# Side-chain swaps in a minibinder for an oligoketide cyclase/lipid transport protein

The target is an oligoketide cyclase/lipid transport protein from Oceanospirillales.

Target sequence: MAVVIDRSALVRYSPLQMYALVNDVTRYSEFLDGVASTRVFEQSESHMLAELVLSKLGVRVILVTRNTLVTGEVIKLQLEKGPFKNLIGEWHFRPLGDSGCKVSLHLVFEPENKLLGKAVGTVMSQVGGQLVSSFCQRADQIYG

Starting binder sequence: NKEEIKKKIKELEKMAISIASALLNNTESKEEIEKRLREFRKKLKEVSKEVEKSSGLTEEERERREFIEEAKRMFLILLIFYLIFFQ

Predicted structure:
Amino acid sequence: MAVVIDRSALVRYSPLQMYALVNDVTRYSEFLDGVASTRVFEQSESHMLAELVLSKLGVRVILVTRNTLVTGEVIKLQLEKGPFKNLIGEWHFRPLGDSGCKVSLHLVFEPENKLLGKAVGTVMSQVGGQLVSSFCQRADQIYG
Amino acid sequence: NKEEIKKKIKELEKMAISIASALLNNTESKEEIEKRLREFRKKLKEVSKEVEKSSGLTEEERERREFIEEAKRMFLILLIFYLIFFQ
Repeated sequence: MAVVIDRSALVRYSPLQMYALVNDVTRYSEFLDGVASTRVFEQSESHMLAELVLSKLGVRVILVTRNTLVTGEVIKLQLEKGPFKNLIGEWHFRPLGDSGCKVSLHLVFEPENKLLGKAVGTVMSQVGGQLVSSFCQRADQIYG
Repeated sequence: NKEEIKKKIKELEKMAISIASALLNNTESKEEIEKRLREFRKKLKEVSKEVEKSSGLTEEERERREFIEEAKRMFLILLIFYLIFFQ
């Protein structure tokens, strides 16, 4: 059974502005709770390999994502290193009128962990997180 | 002893499942989830030390070590969910 996290928001900034904000992994530690550091191993207009070190509750987690990029439109991410192997995701940045954007995030993973698999069997709903809203708040700081 | 460790392992399993269910169903506050994550981490460290002192030679001892590794991975997964859900 797949776990789906799906969230969107409407902002008054362009798709390119929001894409650039989300794609600038090197600034995540400035505003995302729990991101201790980031490192970009490979980057081009269409590709990124990046490491995120998360730190919370005295615990560190290392995530490595390989991203396929379409400038101003899509960021597709695939987890290469982390506590689960089957996480994939997509950010979409779609025009809203002349000057706005619909920002969405869609994450999907299969629970290969036996304990997680038992928990997923009891889930009555799938709820999107607050991650998208944090980027929207950051956009207000940077572009507002 | 063997029965005490078995009981603690069952408690860890229940804790992990309960926290994951609460996160995925959005039934508890950020503060409540954080408290439960701290309790799970503390218990996991205690039980892990007890399990790692065994020889690992019997099938049961090997299964306990495997469970502890799964529970450690589960904690990291739950921490990631916590950060995604409660930015």

Every structure and outcome here is a computer model's prediction, not a laboratory measurement.

## The binder's helices and tail

The first design swaps binder glutamate 13 to tyrosine and glutamine 87 to asparagine, and the predicted effect is strongly negative. Glu13, on the first helix, originally forms a salt bridge with target Lys118, while Gln87, at the tail, hydrogen-bonds to the backbone of target Asp33. Tyrosine lacks the charge and asparagine has less reach, so either could be responsible, but the model cannot place this binder reliably. The starting sequence remains the current lead.

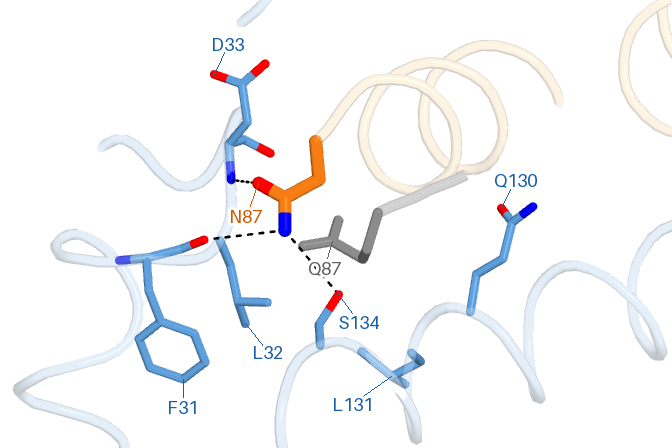
Glutamine 87 to asparagine, with the old side chain gray, the new one orange, and target residues including Leu32, Asp33 and Gln130 blue. Here and below, any dashes link polar atoms that lie close in one sampled model; the text follows the consensus of the predictions, so the two can differ.

Swapping alanine 16 to tryptophan, leucine 24 to tryptophan and leucine 37 to histidine is expected to hurt badly. In the current lead, Ala16 grazes target Leu115, Leu24 rests on target Val123, and Leu37, on the second helix, meets target Leu57. The large rings may crowd the first helix's face, and histidine is a more polar partner for leucine, but there is no dependable structure to check these ideas against.

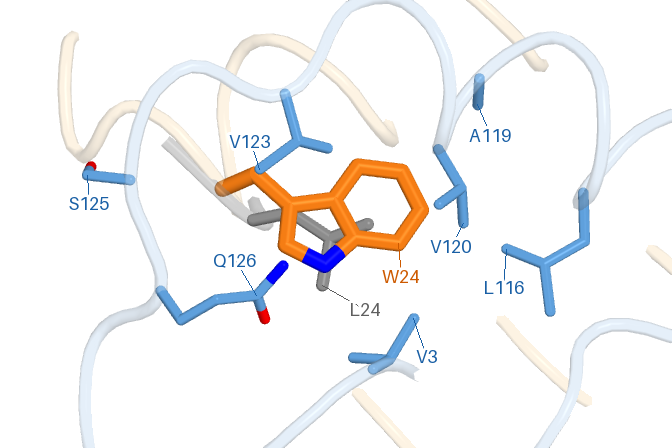
Leucine 24 to tryptophan, overlaid on the current lead's pose near target Ala119, Val120 and Val123.

With glutamate 34 to glutamine, leucine 79 to isoleucine and leucine 83 to asparagine, the design is far less likely to bind, by the model. Binder Glu34 and Leu79 originally share target Leu57, while binder Leu83, on the third helix, lies against target Gly34, Leu54 and Lys56. The new arrangement is uncertain. A polar amide beside target Leu54 is one plausible cost, though the other swaps may contribute.

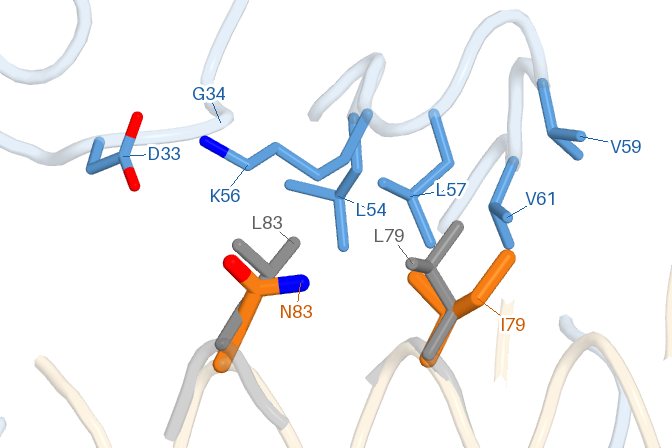
Leucine 83 to asparagine and leucine 79 to isoleucine, superimposed on the current lead's pose beside target Leu54, Lys56 and Val59.

Next come asparagine 26 to tryptophan and arginine 38 to leucine, which are predicted to destabilize the complex. In a binder loop, Trp26 reaches target Gly128 and Gly129 where asparagine has no steady partner, and binder Leu38 keeps arginine's contact with target Leu57. Elsewhere, binder Phe81 loses target Leu116. Added contact at one spot evidently need not improve the whole, and neither swap is kept.

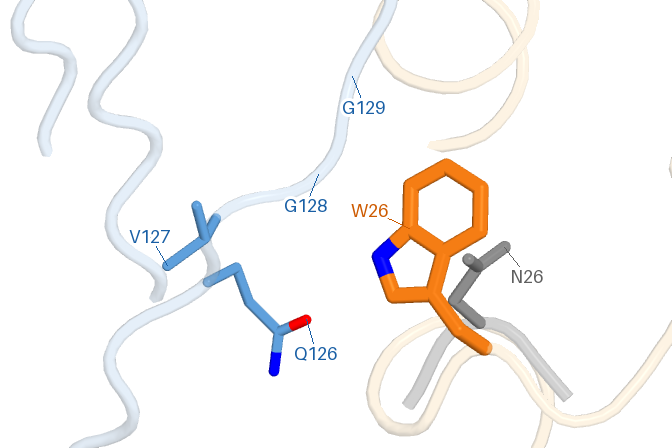
Asparagine 26 to tryptophan, with the target stretch from Gln126 to Gly129.

Changing leucine 37 to alanine and leucine 76 to valine has a large negative predicted effect. In the current lead, Leu37 covers target Leu57, and Leu76 sits against target Val61 and Pro83. Both replacements are nonpolar but shorter, so they may fail to reach those surfaces, although the model settles on no trustworthy placement.

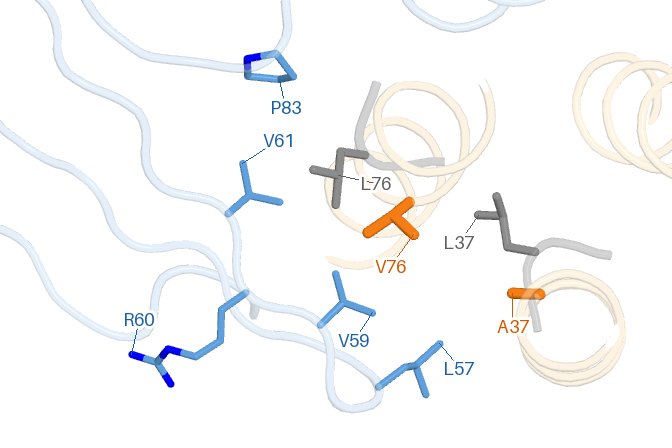
Leucine 76 to valine and leucine 37 to alanine, with target Leu57, Val61 and Pro83.

## The target's strands and the helix around Val123

A single swap, leucine 83 to isoleucine, is predicted to stabilize the complex. Binder Ile83 keeps target Leu54 and Lys56 but leaves Gly34, and the binder shifts. Its Leu23 gains target Val123 and its Leu24 gains target Thr122, while its Glu13 gives up the salt bridge. Isoleucine branches closer to the backbone than leucine, and that difference in shape may let the binder seat better. This design becomes the current lead.

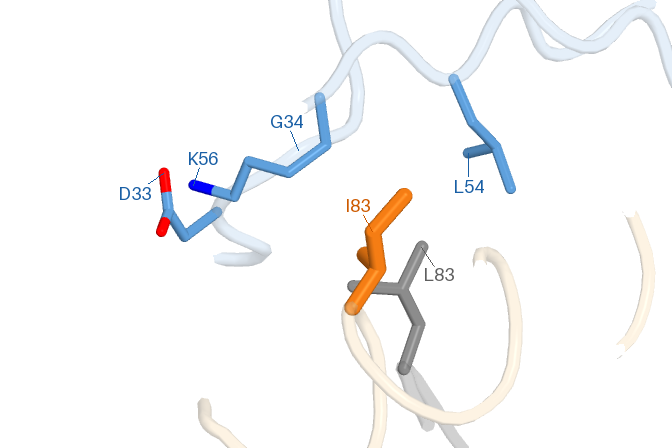
Leucine 83 to isoleucine among target Asp33, Gly34, Leu54 and Lys56.

On that background, alanine 16 to valine is expected to hurt. Binder Ala16 only brushes target Leu116, and the larger valine finds no steady partner. The binder shifts again, gaining contacts such as its Leu78 with target Met124, but losing those just made by its Leu23 and Leu24. That rearrangement may be the cost, and alanine stays.

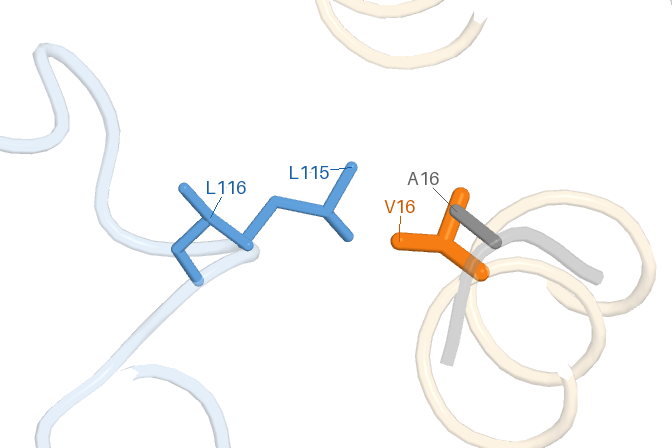
Alanine 16 to valine near target Leu115 and Leu116.

Swapping leucine 24 to valine and methionine 74 to leucine leaves predicted binding about the same. Binder Val24 retains target Thr122, Val123 and a backbone hydrogen bond to Gln126, and adds Ala119. Binder Leu74 meets target Leu116 just as methionine does. Both sites seem to tolerate these modest nonpolar exchanges, which are not carried forward.

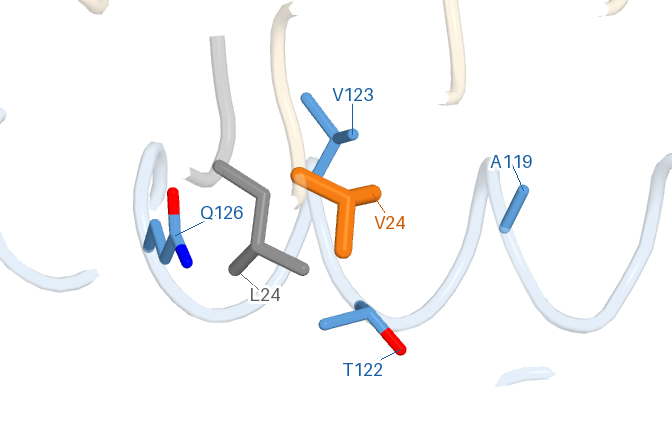
Leucine 24 to valine beside target Ala119, Thr122, Val123 and Gln126.

Leucine 37 to methionine, paired with isoleucine 83 to methionine, makes binding much less likely, by the model. Binder Met37 still touches target Leu57, and binder Met83 keeps target Leu54 and Lys56 while adding Gly34. The contacts do not explain so large a drop, though flexible methionines may hold their places less firmly than branched side chains.

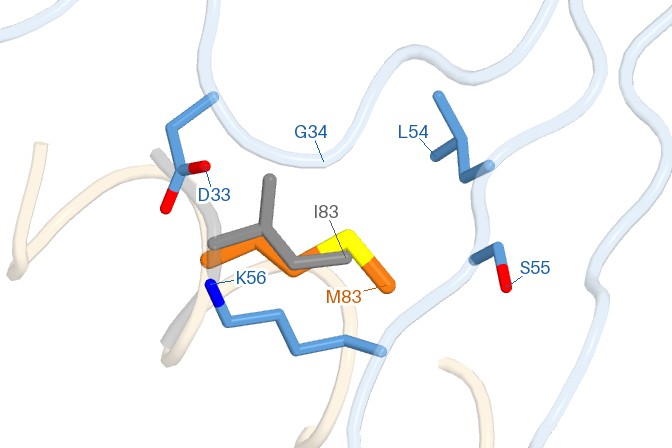
Isoleucine 83 to methionine, with target Gly34, Leu54 and Lys56.

For glutamate 34 to phenylalanine with isoleucine 80 to lysine, the predicted effect is sharply negative. In the current lead, Glu34 leans on target Leu57, and Ile80 nestles among target Leu54, Val61, Pro83 and Phe84. No reliable complex emerges. Burying lysine's charge in that oily patch is a likely penalty, but it cannot be separated from the phenylalanine's effect.

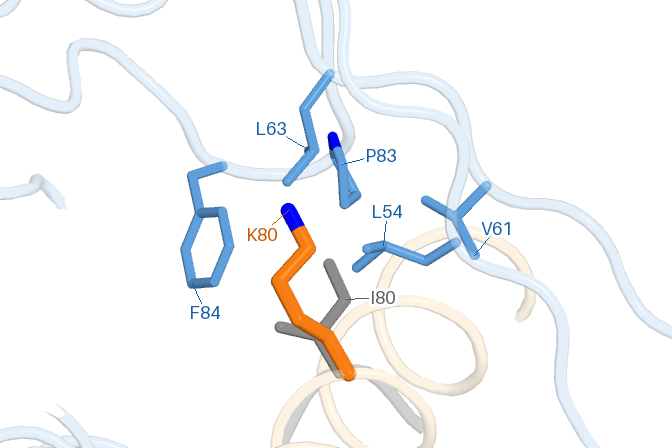
Isoleucine 80 to lysine, laid over the current lead's pose among target Leu54, Val61, Pro83 and Phe84.

Together, alanine 20 to threonine, leucine 24 to phenylalanine and phenylalanine 85 to leucine are expected to help. On the first helix, Thr20 adds target Leu116 to alanine's contact with target Ala119, while Phe24 keeps only target Thr122. On the third helix, Leu85 reaches target Val127 as well as Gln126. Broader nonpolar contact at binder positions 20 and 85 may outweigh the losses at 24, though no swap is isolated. All three enter the current lead.

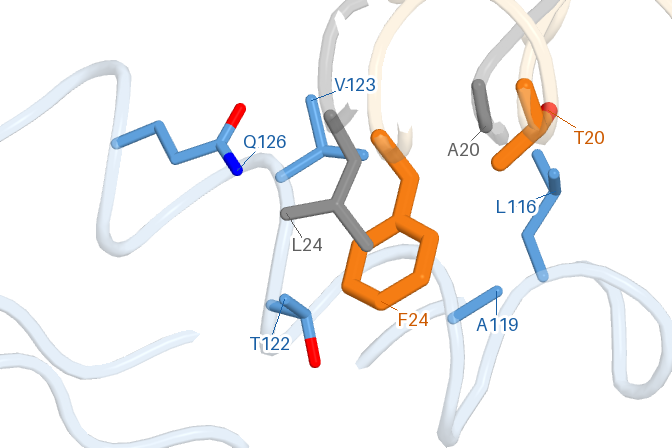
Leucine 24 to phenylalanine and alanine 20 to threonine, facing target Leu116, Ala119 and Thr122.

## The target loops around Leu57 and Leu116

Arginine 41 to leucine and isoleucine 83 to aspartate are predicted to destabilize the complex severely. In the current lead, Arg41 hydrogen-bonds to the backbone of target Leu57 and lies along target Val59. A leucine side chain cannot make that bond. Aspartate, despite nearby target Lys56, would put a charge where binder Ile83 covers target Leu54. Both explanations are tentative, since the new binding geometry is unresolved.

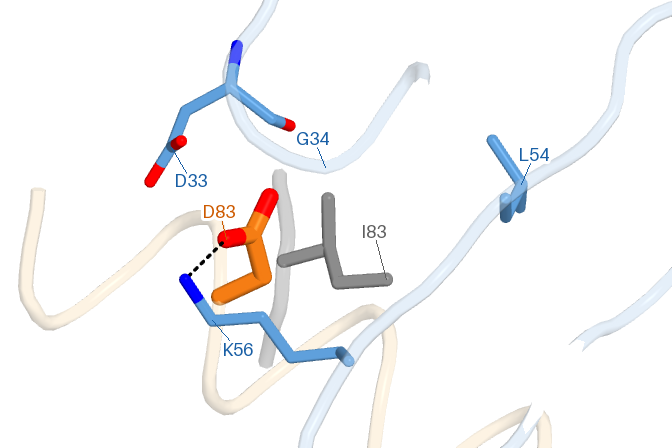
Isoleucine 83 to aspartate near target Asp33, Leu54 and Lys56.

A design with glutamate 34 to tryptophan, methionine 74 to histidine and phenylalanine 81 to valine is far less likely to bind, by the model. Binder Phe81 spans target Phe84, Val120, Val123, Met124 and Val127, whereas valine reaches only Val123 and Val127. Binder Trp34 adds target Lys56, but binder Leu37 loses target Leu57, and binder His74 trades target Asn113 for Leu115. An underfilled hydrophobic pocket at position 81 plausibly explains part of the decline.

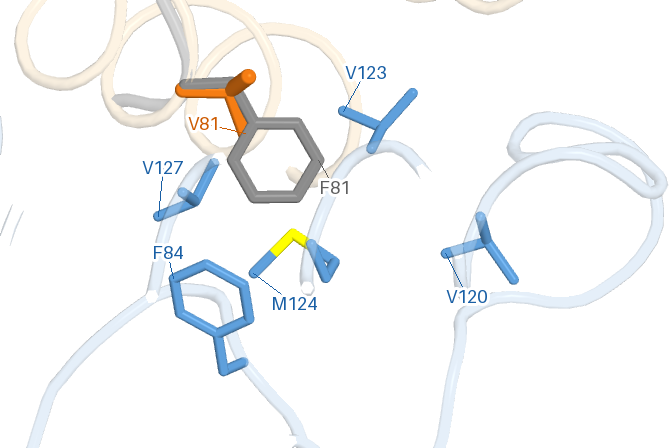
Phenylalanine 81 to valine amid target Phe84, Val120, Val123, Met124 and Val127.

Combining alanine 16 to valine with phenylalanine 24 to alanine gives a positive predicted effect. Binder Val16 lies against target Leu115 and Leu116, where alanine has no steady contact. Binder Ala24 keeps target Thr122 and recovers the backbone hydrogen bond to Gln126, and binder Thr20 gains one to the backbone of target Leu116. Since Val16 alone is unfavorable in the earlier design, its fit probably depends on its surroundings, perhaps Thr20 or the smaller residue at 24. Both swaps join the current lead.

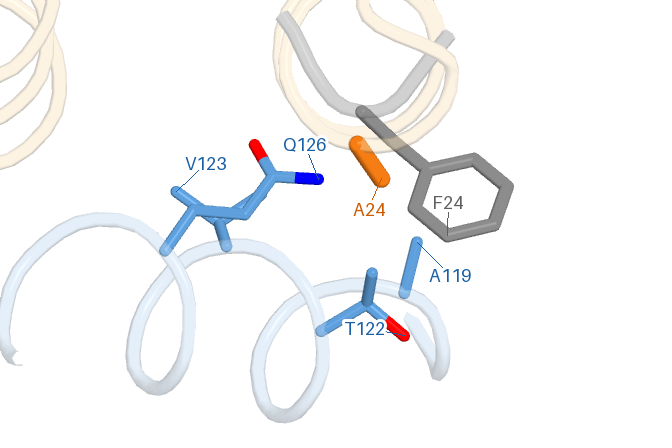
Phenylalanine 24 to alanine, with target Ala119, Thr122, Val123 and Gln126.

## The edge around target Asp33 and Lys56

Swapping glutamate 70 to serine, isoleucine 83 to tyrosine and glutamine 87 to isoleucine is expected to hurt. Binder Ser70 removes a like charge near target Glu112 but also the hydrogen bond to target Asn113, and binder Ile87 loses the bond to target Asp33. Binder Tyr83 gains one to the backbone of target Leu32, which apparently does not offset those losses and the departure of binder Arg73 from target Lys85.

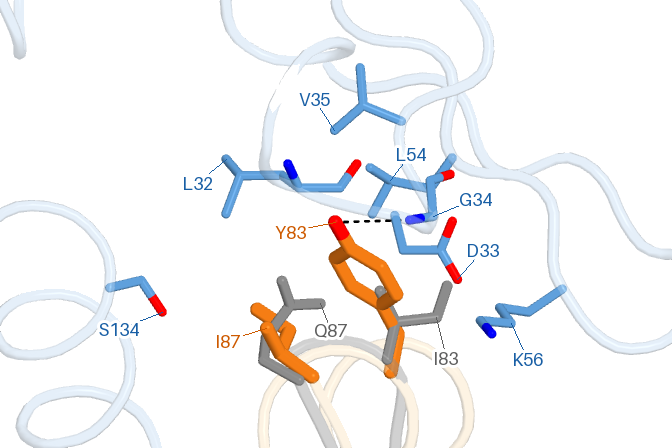
Isoleucine 83 to tyrosine and glutamine 87 to isoleucine, near target Leu32, Asp33, Leu54 and Lys56.

Lysine 30 to arginine makes essentially no predicted difference. This second-helix residue sits close to target Lys56, and arginine keeps a positive charge there, so any repulsion presumably persists. The current lead retains lysine.

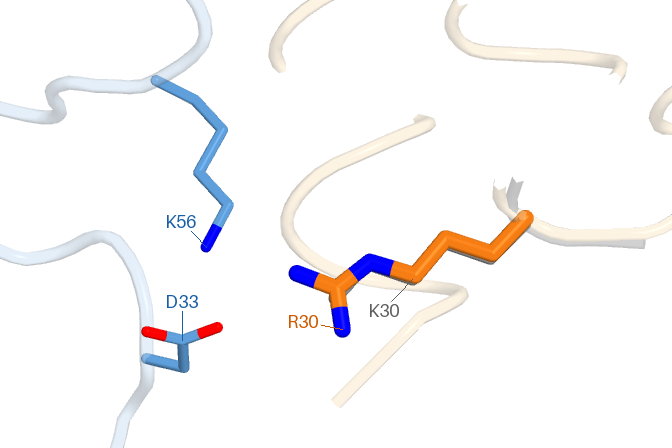
Lysine 30 to arginine beside target Asp33 and Lys56.

With serine 21 to valine, tyrosine 82 to glutamate and glutamine 87 to methionine, the predicted effect is neutral. Binder position 21 skims target Ala119 either way. Binder Glu82 largely gives up tyrosine's contact with target Lys56 and Leu57, and binder Met87 keeps only target Leu32. A new salt bridge between binder Glu34 and target Lys56 may compensate. None of these swaps is adopted.

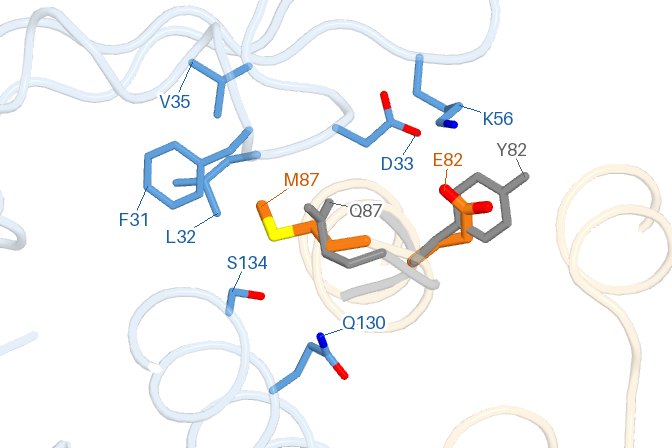
Glutamine 87 to methionine and tyrosine 82 to glutamate, with target Leu32, Asp33 and Lys56.

Leucine 79 to isoleucine, on its own, leaves the design about as likely to bind, by the model. Binder Ile79 holds target Val59 but lets go of Leu57, while binder Lys30 no longer sits close to target Lys56. Leucine stays. This tolerance suggests that the earlier design containing Ile79 suffers from its other swaps, although the backgrounds differ.

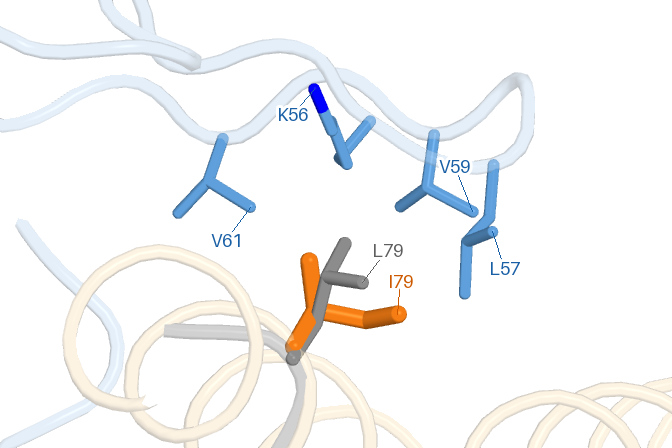
Leucine 79 to isoleucine alongside target Lys56, Leu57, Val59 and Val61.

Isoleucine 83 to tyrosine, by itself, is predicted to destabilize the complex. Binder Tyr83 keeps target Leu54 and Lys56, adds Ser55, and hydrogen-bonds to the target backbone at Lys56 and Val59, while binder Gln87 loses target Gln130. The contacts do not readily explain the result. Hydrogen bonds that merely replace bonds to water can be worth little, and the ring may fit less well than isoleucine, which stays.

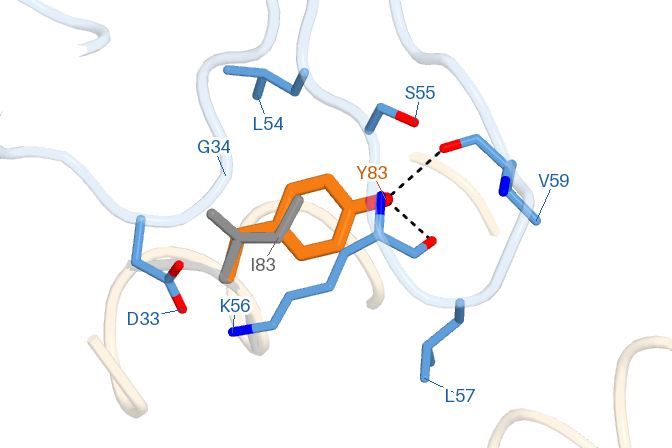
Isoleucine 83 to tyrosine, with target Leu54, Ser55, Lys56 and Val59.

## The interface as a whole

The best design overall carries alanine 16 to valine, alanine 20 to threonine, leucine 24 to alanine, leucine 83 to isoleucine and phenylalanine 85 to leucine. The model places it confidently and finds it far more likely to bind than the start.

Final binder sequence: NKEEIKKKIKELEKMVISITSALANNTESKEEIEKRLREFRKKLKEVSKEVEKSSGLTEEERERREFIEEAKRMFLILLIFYIILFQ

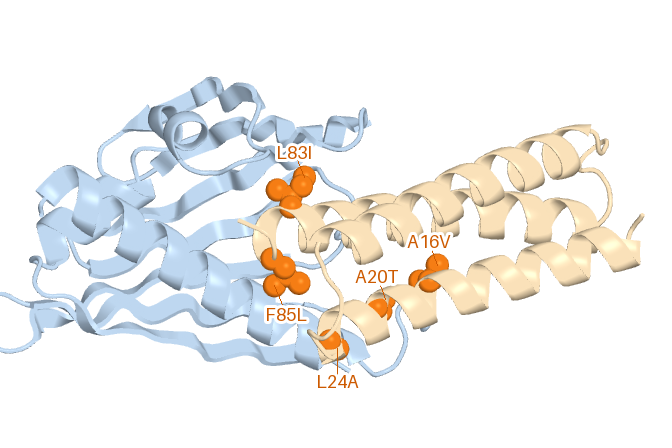
The whole final complex, with the target pale blue, the binder pale orange, and side chains that differ from the start as orange spheres.

The predictions favor a hydrophobic third helix on the binder, with Leu76, Ile77 and Ile80 around target Pro83, a large Phe81 between target Phe84 and the target helix, and Ile84 and Leu85 on target Val127. The clearest preference is at binder position 83, where isoleucine beats both leucine and tyrosine in single swaps.

On the binder's first helix, they favor Val16, Thr20 and Ala24 as a set, facing the target from Leu115 to Gln126. On the second, they favor keeping Glu34, Leu37 and the hydrogen-bonding Arg41 around target Leu57. Every design replacing one of those three fares much worse, though always with other swaps present. Binder positions 30 and 79 accept conservative changes.

Judging from combined swaps, the predictions discourage charge at binder positions 80 and 83, smaller side chains at 76 and 81, and tryptophans on the first helix's contact face. They favor nonpolar side chains of well-matched shape over simply adding contacts.